# Fitting a nanobody to thioredoxin

A tryptophan, sharing a strand with two leucines and a methionine, marks the binding site on our target, thioredoxin from Cytophagales.

Target sequence: MPSEKNEGTSEVPAGMSQDEFQKLIASTQPVLIDFFAPWCAPCKQMAPTLEKLTKEYAGKATIKTINYDDNKALARSLQVDEIPVFLLYKNGMLLWRGMGLMPEKEFREVIDGAL

Starting nanobody: QVQLVESGGGLVQAGGSLRLSCGASGTTLPISDGGWYRQASGKQRELVASIDLGRKTKYADSVKGRFTISRDNAKNTVYLQMNSLKPEDTAVYYCKAGMFEGVTEDTYWGQGTQVTVSS

Predicted complex (target, then binder):
């Protein structure tokens, strides 16, 4: 049997690795992380807004939707215990955290505040 | 060590204006939420104004229309423009700022700057 498989980290999730996440948030442009799941009704309500903003901010900011069920280890490390949760990063540093249904205006304000 | 540094206080005649500035030193962490509080002699410290990253603001009723909070994120600085000053605005003004260390937001306070409004 494996004698030492616990290397001090959770098992790597099927979704995004920690290394991939760290590279994503290291961007010099703002990165909005959206934790979602298909069973999450508020997440589904937000999807059209996030799709619109993704297109509008192309070239200026990144909006990345992350599936909560496929990324539970990452979500836990970021203290994401319920969804939707939004995390705004720039240069690897967290600038803002939002939770729940968010008006489009608030996303615009925080992204623009980070440009 | 992270330090918030206030500037812009001083003595001004009633009806005058002052602009307070608050910057962070000893860190590269950006300010998430910023605010100004004041404490008059013998009184409790009270919120004057706050501003979040998206520039949504709140003001104490006593300063609405006279004071404006703003921020310059490139300079990591929060400002308080104080117009139409009254003797009742005399107080030590403190900057408050939140910054995320990892996923945890910590709160920092400045040492304060005296504002004195003479009649």
């Amino acid at each position: 049997m494996p004698s030492e498989k616990n290397e001090g980290t959770s098992e790597v999730p099927a979704g995004m690795s920690q290394d991939e996440f760290q590279k994503l948030i290291a961007s010099t442009q703002p990165v909005l992380i959206d934790f979602f799941a298909p069973w999450c009704a508020p997440c589904k309500q937000m999807a059209p807004t996030l799709e619109k903003l993704t297109k509008e901010y192309a070239g200026k900011a990144t909006i990345k939707t992350i599936n909560y069920d496929d990324n539970k280890a990452l979500a836990r490390s970021l203290q994401v215990d319920e969804i939707p949760v939004f995390l705004l990063y720039k240069n690897g540093m967290l600038l803002w955290r939002g939770m729940g249904l968010m008006p489009e205006k608030e996303f615009r304000e925080v992204i623009d505040g980070a440009l | 060590q992270v330090q918030l540094v206030e500037s812009g206080g001083g003595l001004v005649q009633a009806g005058g204006s002052l602009r307070l500035s608050c910057g962070a030193s000893g860190t590269t962490l950006p300010i998430s939420d910023g605010g100004w509080y004041r404490q008059a002699s013998g009184k409790q410290r009270e919120l004057v104004a706050s501003i979040d990253l998206g520039r949504k603001t709140k003001y104490a009723d006593s300063v609405k229309g006279r004071f404006t909070i703003s921020r310059d994120n490139a300079k990591n600085t929060v400002y308080l423009q104080m117009n139409s000053l009254k003797p009742e605005d005399t107080a030590v003004y403190y900057c408050k700022a939140g910054m995320f260390e990892g996923v945890t937001e910590d709160t920092y306070w400045g040492q304060g700057t005296q504002v004195t409004v003479s009649s």

Every structure and binding outcome here comes from computation, not measurement. Numbering runs sequentially along each chain, and residues belong to the nanobody unless marked as the target's. Each candidate is compared with the parent sequence, the best design so far.

## Candidate 1

Problem: In the binding loop CDR1, Thr28 grazes target Met93 and Leu29 rests against it. What follows from changing threonine 28 to isoleucine and leucine 29 to phenylalanine?

Solution: The predicted effect is negative. Ile28 settles against target Met93, but Phe29 hardly reaches it, and framework Asn73 loses its hydrogen bond to target Gly113's backbone. The losses may outweigh the gain.

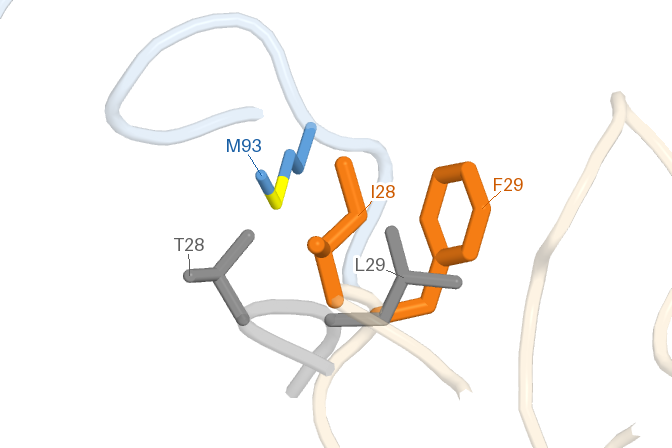
Threonine 28 to isoleucine and leucine 29 to phenylalanine beside target Met93, with old side chains gray, new ones orange and target residues blue. Throughout, dashed lines are the polar contacts of just the one model drawn; the text follows the consensus of the predictions, so the two can differ.

## Candidate 2

Problem: Leu53 in CDR2 lies against target Leu95 and Trp96, and Phe100 in CDR3 against target Leu94 and Leu95. How do leucine 53 to serine and phenylalanine 100 to glutamine fare?

Solution: The candidate greatly underperforms in silico, with no reliable placement. Polar side chains probably cover this greasy strand poorly.

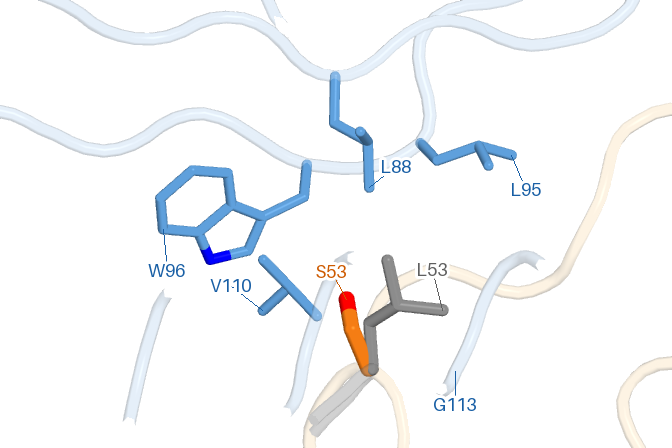
Leucine 53 to serine, overlaid on the parent's pose, near target Leu95 and Trp96.

## Candidate 3

Problem: Phe100 meets target Leu94 and Leu95, while Val103 meets target Leu78 and Gln79. What happens on enlarging phenylalanine 100 to tryptophan and valine 103 to leucine?

Solution: The predicted effect is strongly negative. Both keep their partners, and Trp100 adds target Arg97, so the contacts do not explain the drop.

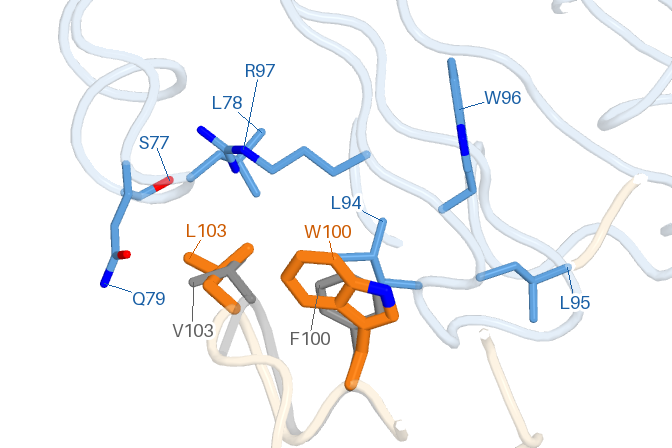
Valine 103 to leucine and phenylalanine 100 to tryptophan, with target Leu78, Gln79, Leu94 and Arg97.

## Candidate 4

Problem: Arg55 brushes target Gly113, and Gly102 brushes target Leu94. What comes of arginine 55 to lysine with glycine 102 to threonine?

Solution: This pair underperforms badly in silico, and its position is uncertain. CDR3 may need glycine's flexibility, though either replacement could be responsible.

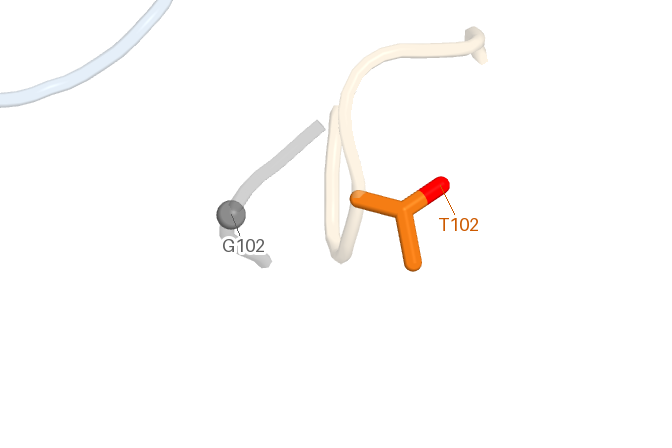
Glycine 102 to threonine, with no target residue close enough to draw.

## Candidate 5

Problem: Ser32 in CDR1 skims target Leu95, and Phe100 covers target Leu94 and Leu95. What about serine 32 to aspartate and phenylalanine 100 to alanine?

Solution: A large negative effect is predicted, and no dependable complex emerges. Alanine removes the ring, while aspartate may bring charge against a nonpolar surface.

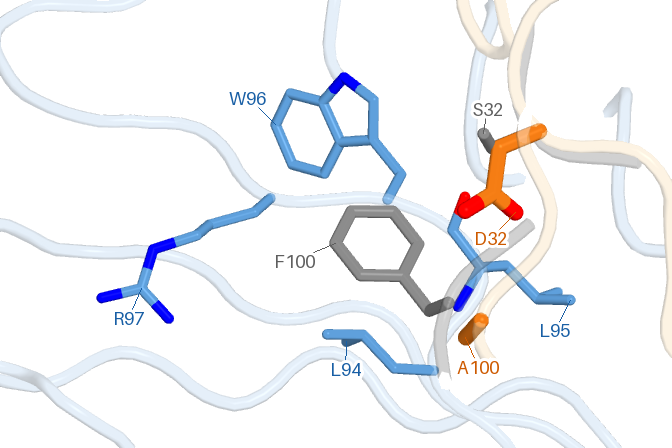
Phenylalanine 100 to alanine and serine 32 to aspartate, overlaid on the parent's pose, along target Leu94 to Arg97.

## Candidate 6

Problem: Arg55 lightly touches target Gly113, and Phe100 sits on target Leu94 and Leu95. How does arginine 55 to threonine combine with phenylalanine 100 to tryptophan?

Solution: In silico, it underperforms by a wide margin. The binding geometry is unresolved. A second setback involving Trp100 suggests the larger ring fits poorly, although neither candidate isolates it.

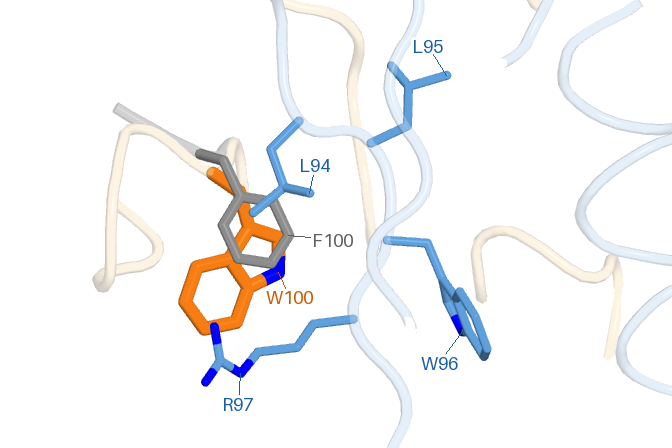
Phenylalanine 100 to tryptophan, overlaid on the parent's pose, beside target Leu94 to Arg97.

## Candidate 7

Problem: Thr28 grazes target Met93, and Glu105 in CDR3 has no steady partner. What do threonine 28 to asparagine and glutamate 105 to leucine do?

Solution: The predicted effect is positive, and both replacements enter the parent sequence. Neither gains a contact, but Ser32 now hydrogen-bonds to target Leu95's backbone, suggesting an indirect adjustment of the loops.

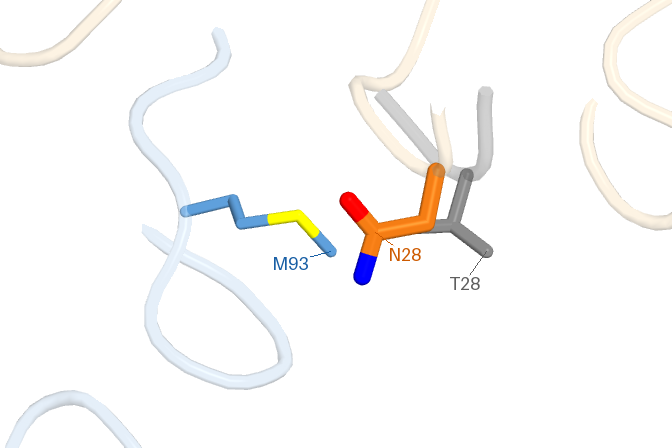
Threonine 28 to asparagine beside target Met93.

## Candidate 8

Problem: Leu29 now only brushes target Met93, Pro30 rests on target Met93 and Leu95, and Phe100 spans target Leu94 to Arg97. What results from leucine 29 to glutamine, proline 30 to aspartate and phenylalanine 100 to tryptophan?

Solution: The candidate underperforms severely in silico and cannot be placed reliably. A more polar, less rigid CDR1 may suit the strand poorly, and Trp100 is again a suspect.

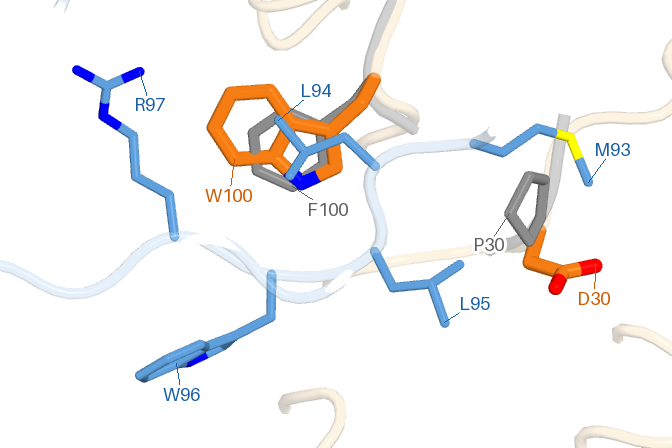
Phenylalanine 100 to tryptophan and proline 30 to aspartate along target Met93 to Arg97.

## Candidate 9

Problem: Gly102 skims target Leu94, and Val103 lies against target Leu78, Gln79 and Leu94. How do glycine 102 to lysine and valine 103 to threonine compare?

Solution: Their predicted effect is negative. Lys102 still only skims target Leu94, while Thr103 loses that residue and hydrogen-bonds to target Gln79. The new bond may not repay the lost nonpolar contact.

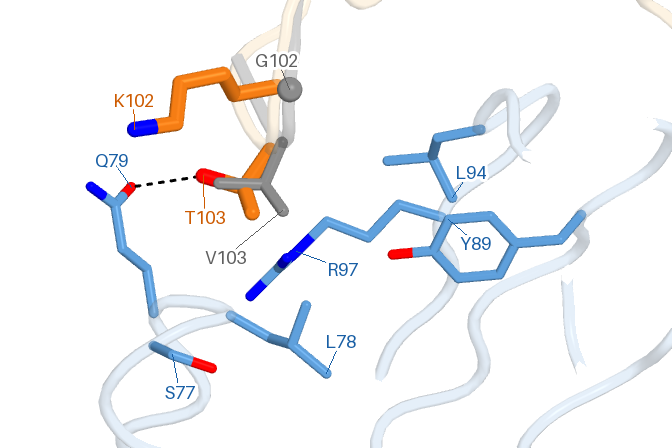
Valine 103 to threonine and glycine 102 to lysine near target Leu78, Gln79 and Leu94.

## Candidate 10

Problem: Leu29 and Gly102 just reach target Met93 and Leu94, respectively. What follows from leucine 29 to tryptophan and glycine 102 to tryptophan?

Solution: The pair underperforms in silico. Yet Trp29 presses on target Met93, Trp102 meets target Leu78 and hydrogen-bonds to target Ser77's backbone, and Lys56 forms a salt bridge with target Glu109. These gains leave the result unexplained, though losing glycine may strain the loop.

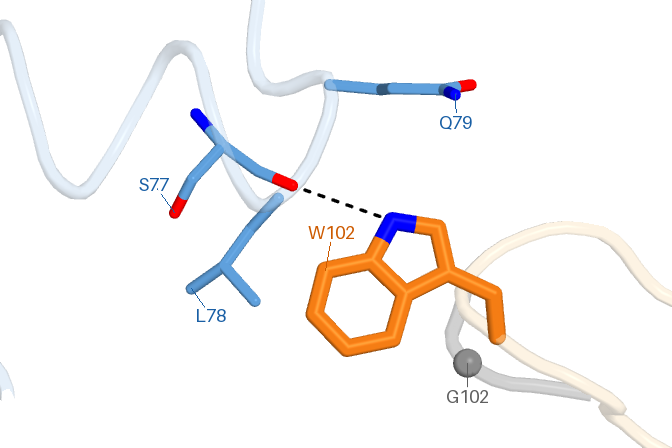
Glycine 102 to tryptophan beside target Ser77, Leu78 and Gln79.

## Candidate 11

Problem: Leu29 grazes target Met93, Ser32 bonds to target Leu95's backbone, and Gly54 brushes the target helix at Glu109 and Val110. What about leucine 29 to isoleucine, serine 32 to asparagine and glycine 54 to leucine?

Solution: The predicted effect is sharply negative, with no trustworthy arrangement. Larger residues at 32 and 54 may crowd the interface.

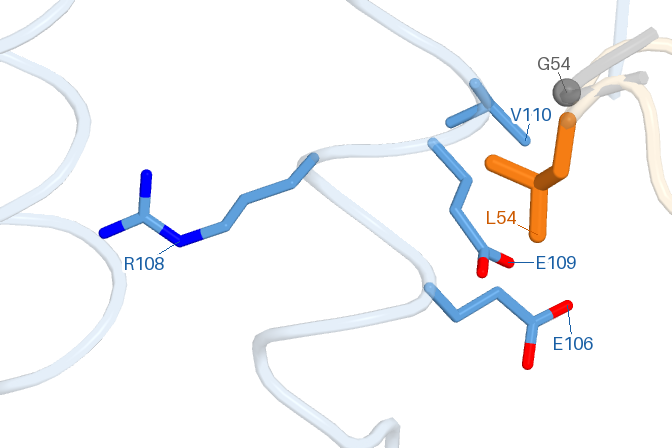
Glycine 54 to leucine, overlaid on the parent's pose, near target Glu106, Glu109 and Val110.

## Candidate 12

Problem: Ser32 bonds to target Leu95, Val103 contacts target Leu78, Gln79 and Leu94, and Thr104 skims target Gln79. How do serine 32 to phenylalanine, valine 103 to tyrosine and threonine 104 to serine fare?

Solution: Together they greatly underperform in silico, leaving the pose uncertain. Phenylalanine cannot supply serine's side-chain hydrogen bond, and either ring may be too bulky.

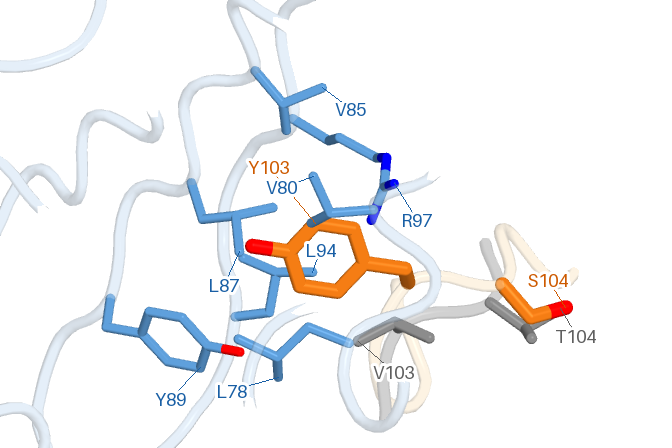
Valine 103 to tyrosine and threonine 104 to serine, overlaid on the parent's pose, near target Leu78, Tyr89 and Leu94.

## Candidate 13

Problem: Ser32 holds target Leu95's backbone, and Gly54 grazes target Glu109 and Val110. What comes of serine 32 to isoleucine and glycine 54 to asparagine?

Solution: A strongly negative effect is predicted, without a convincing placement. Polar and nonpolar replacements at both positions have now accompanied setbacks, suggesting that small size matters.

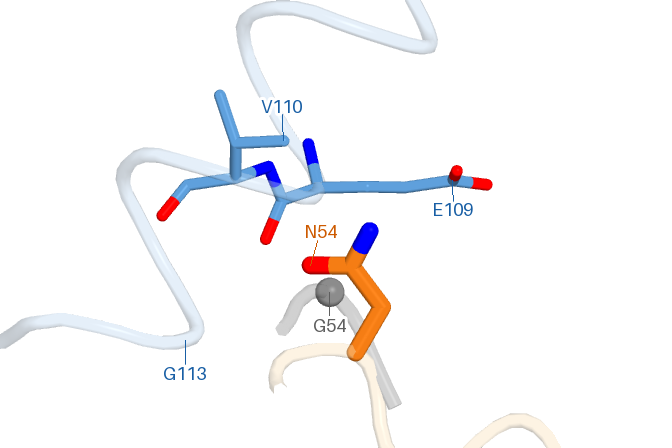
Glycine 54 to asparagine near target Glu109, Val110 and Gly113.

## Candidate 14

Problem: Neither Asp52 in CDR2 nor Gly98 in CDR3 steadily touches the target. What do aspartate 52 to threonine and glycine 98 to aspartate do?

Solution: This candidate outperforms the parent sequence in silico, and both replacements are kept. Neither makes steady contact, but Lys56 gains a salt bridge with target Glu109. Asp52 lies near target Glu106 in the starting design, so removing its charge may ease repulsion from the acidic helix.

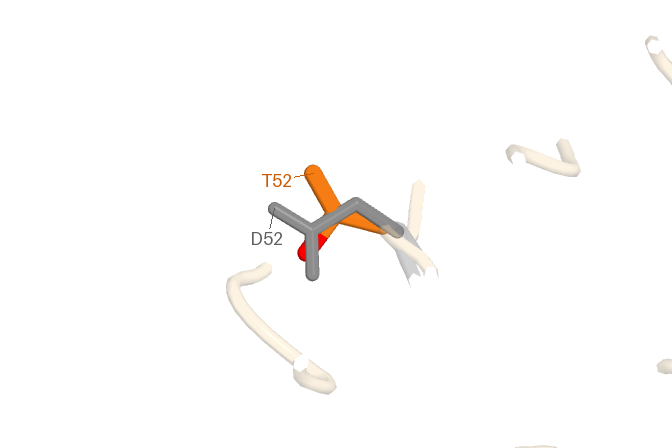
Aspartate 52 to threonine, with no target residue close enough to draw.

## Candidate 15

Problem: Leu53 rests on target Leu95, Lys56 pairs with target Glu109, and the nanobody's Asp106 has no steady partner. What results from leucine 53 to tryptophan, lysine 56 to arginine and aspartate 106 to valine?

Solution: The predicted effect is positive, and all three carry forward. Trp53 nestles among target Leu88, Leu95, Trp96, Val110, Gly113 and Ala114, hydrogen-bonding to that valine's backbone. Arg56 forms a salt bridge with target Glu106, and Val106 has no steady contact.

Meanwhile, Phe100 loses target Arg97 and Val103 loses target Leu94. The broad indole ring bridging strands and helix plausibly outweighs these losses, though its contribution is not isolated.

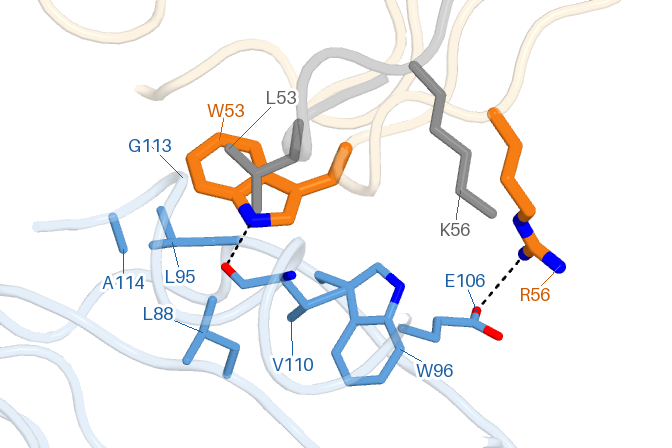
Leucine 53 to tryptophan and lysine 56 to arginine among target Leu88, Leu95, Trp96, Glu106 and Val110.

## Candidate 16

Problem: Pro30 lies on target Met93 and Leu95, and Arg56 pairs with target Glu106. How do proline 30 to phenylalanine and arginine 56 to asparagine fare?

Solution: They underperform heavily in silico. The nanobody sits differently, with Phe30 against target Leu94 to Arg97 and sharing a backbone hydrogen bond with target Leu94. Asn56 has no steady partner. Losing proline's rigidity, the salt bridge or both may unsettle the earlier fit.

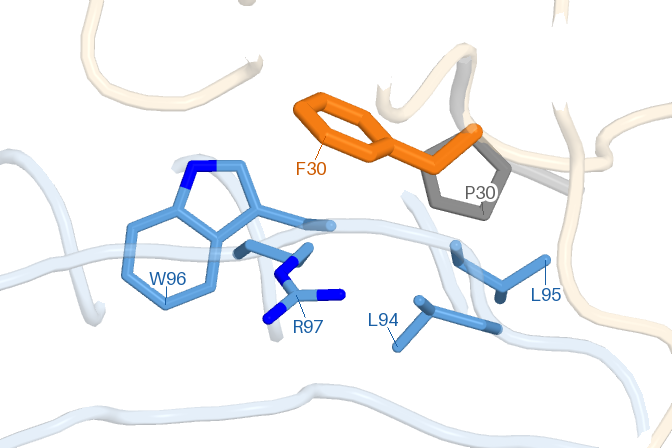
Proline 30 to phenylalanine, with the parent overlaid on the new pose, beside target Leu94 to Arg97.

## What this target wants

Candidate 15 is the best overall and far outperforms the starting nanobody in silico, with a confidently predicted interface. It carries Asn28, Thr52, Trp53, Arg56, Asp98, Leu105 and Val106.

Final sequence: QVQLVESGGGLVQAGGSLRLSCGASGTNLPISDGGWYRQASGKQRELVASITWGRRTKYADSVKGRFTISRDNAKNTVYLQMNSLKPEDTAVYYCKADMFEGVTLVTYWGQGTQVTVSS

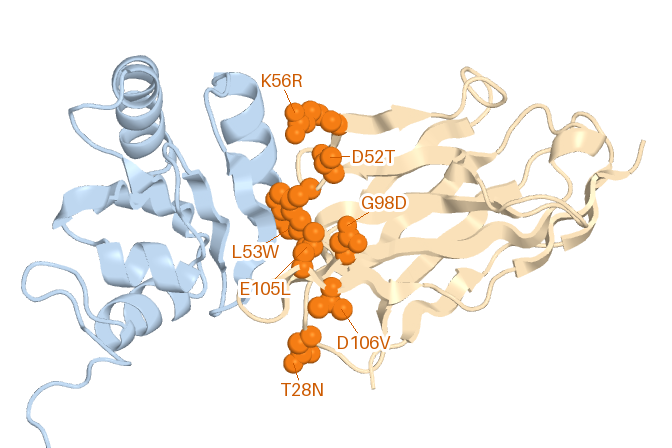
The final complex, with the target pale blue, the nanobody pale orange and side chains that differ from the start as orange spheres.

The predictions favor nonpolar cover for the target strand from Met93 to Trp96, supplied by Leu29, Pro30 and Phe100. They favor a large aromatic at 53 between strands and helix, and a compact Val103 against target Leu78 and Gln79. Around this core, Ser32 and Asn73 hydrogen-bond to the target backbone, while a positive residue at 56 and a neutral one at 52 appear to suit the acidic helix.

Because replacements come in groups, individual preferences remain inferences. With that caution, the predictions argue against enlarging Ser32, Gly54 or Gly102, replacing Pro30 or Phe100, making the hydrophobic core polar, or adding bulk merely to gain contacts.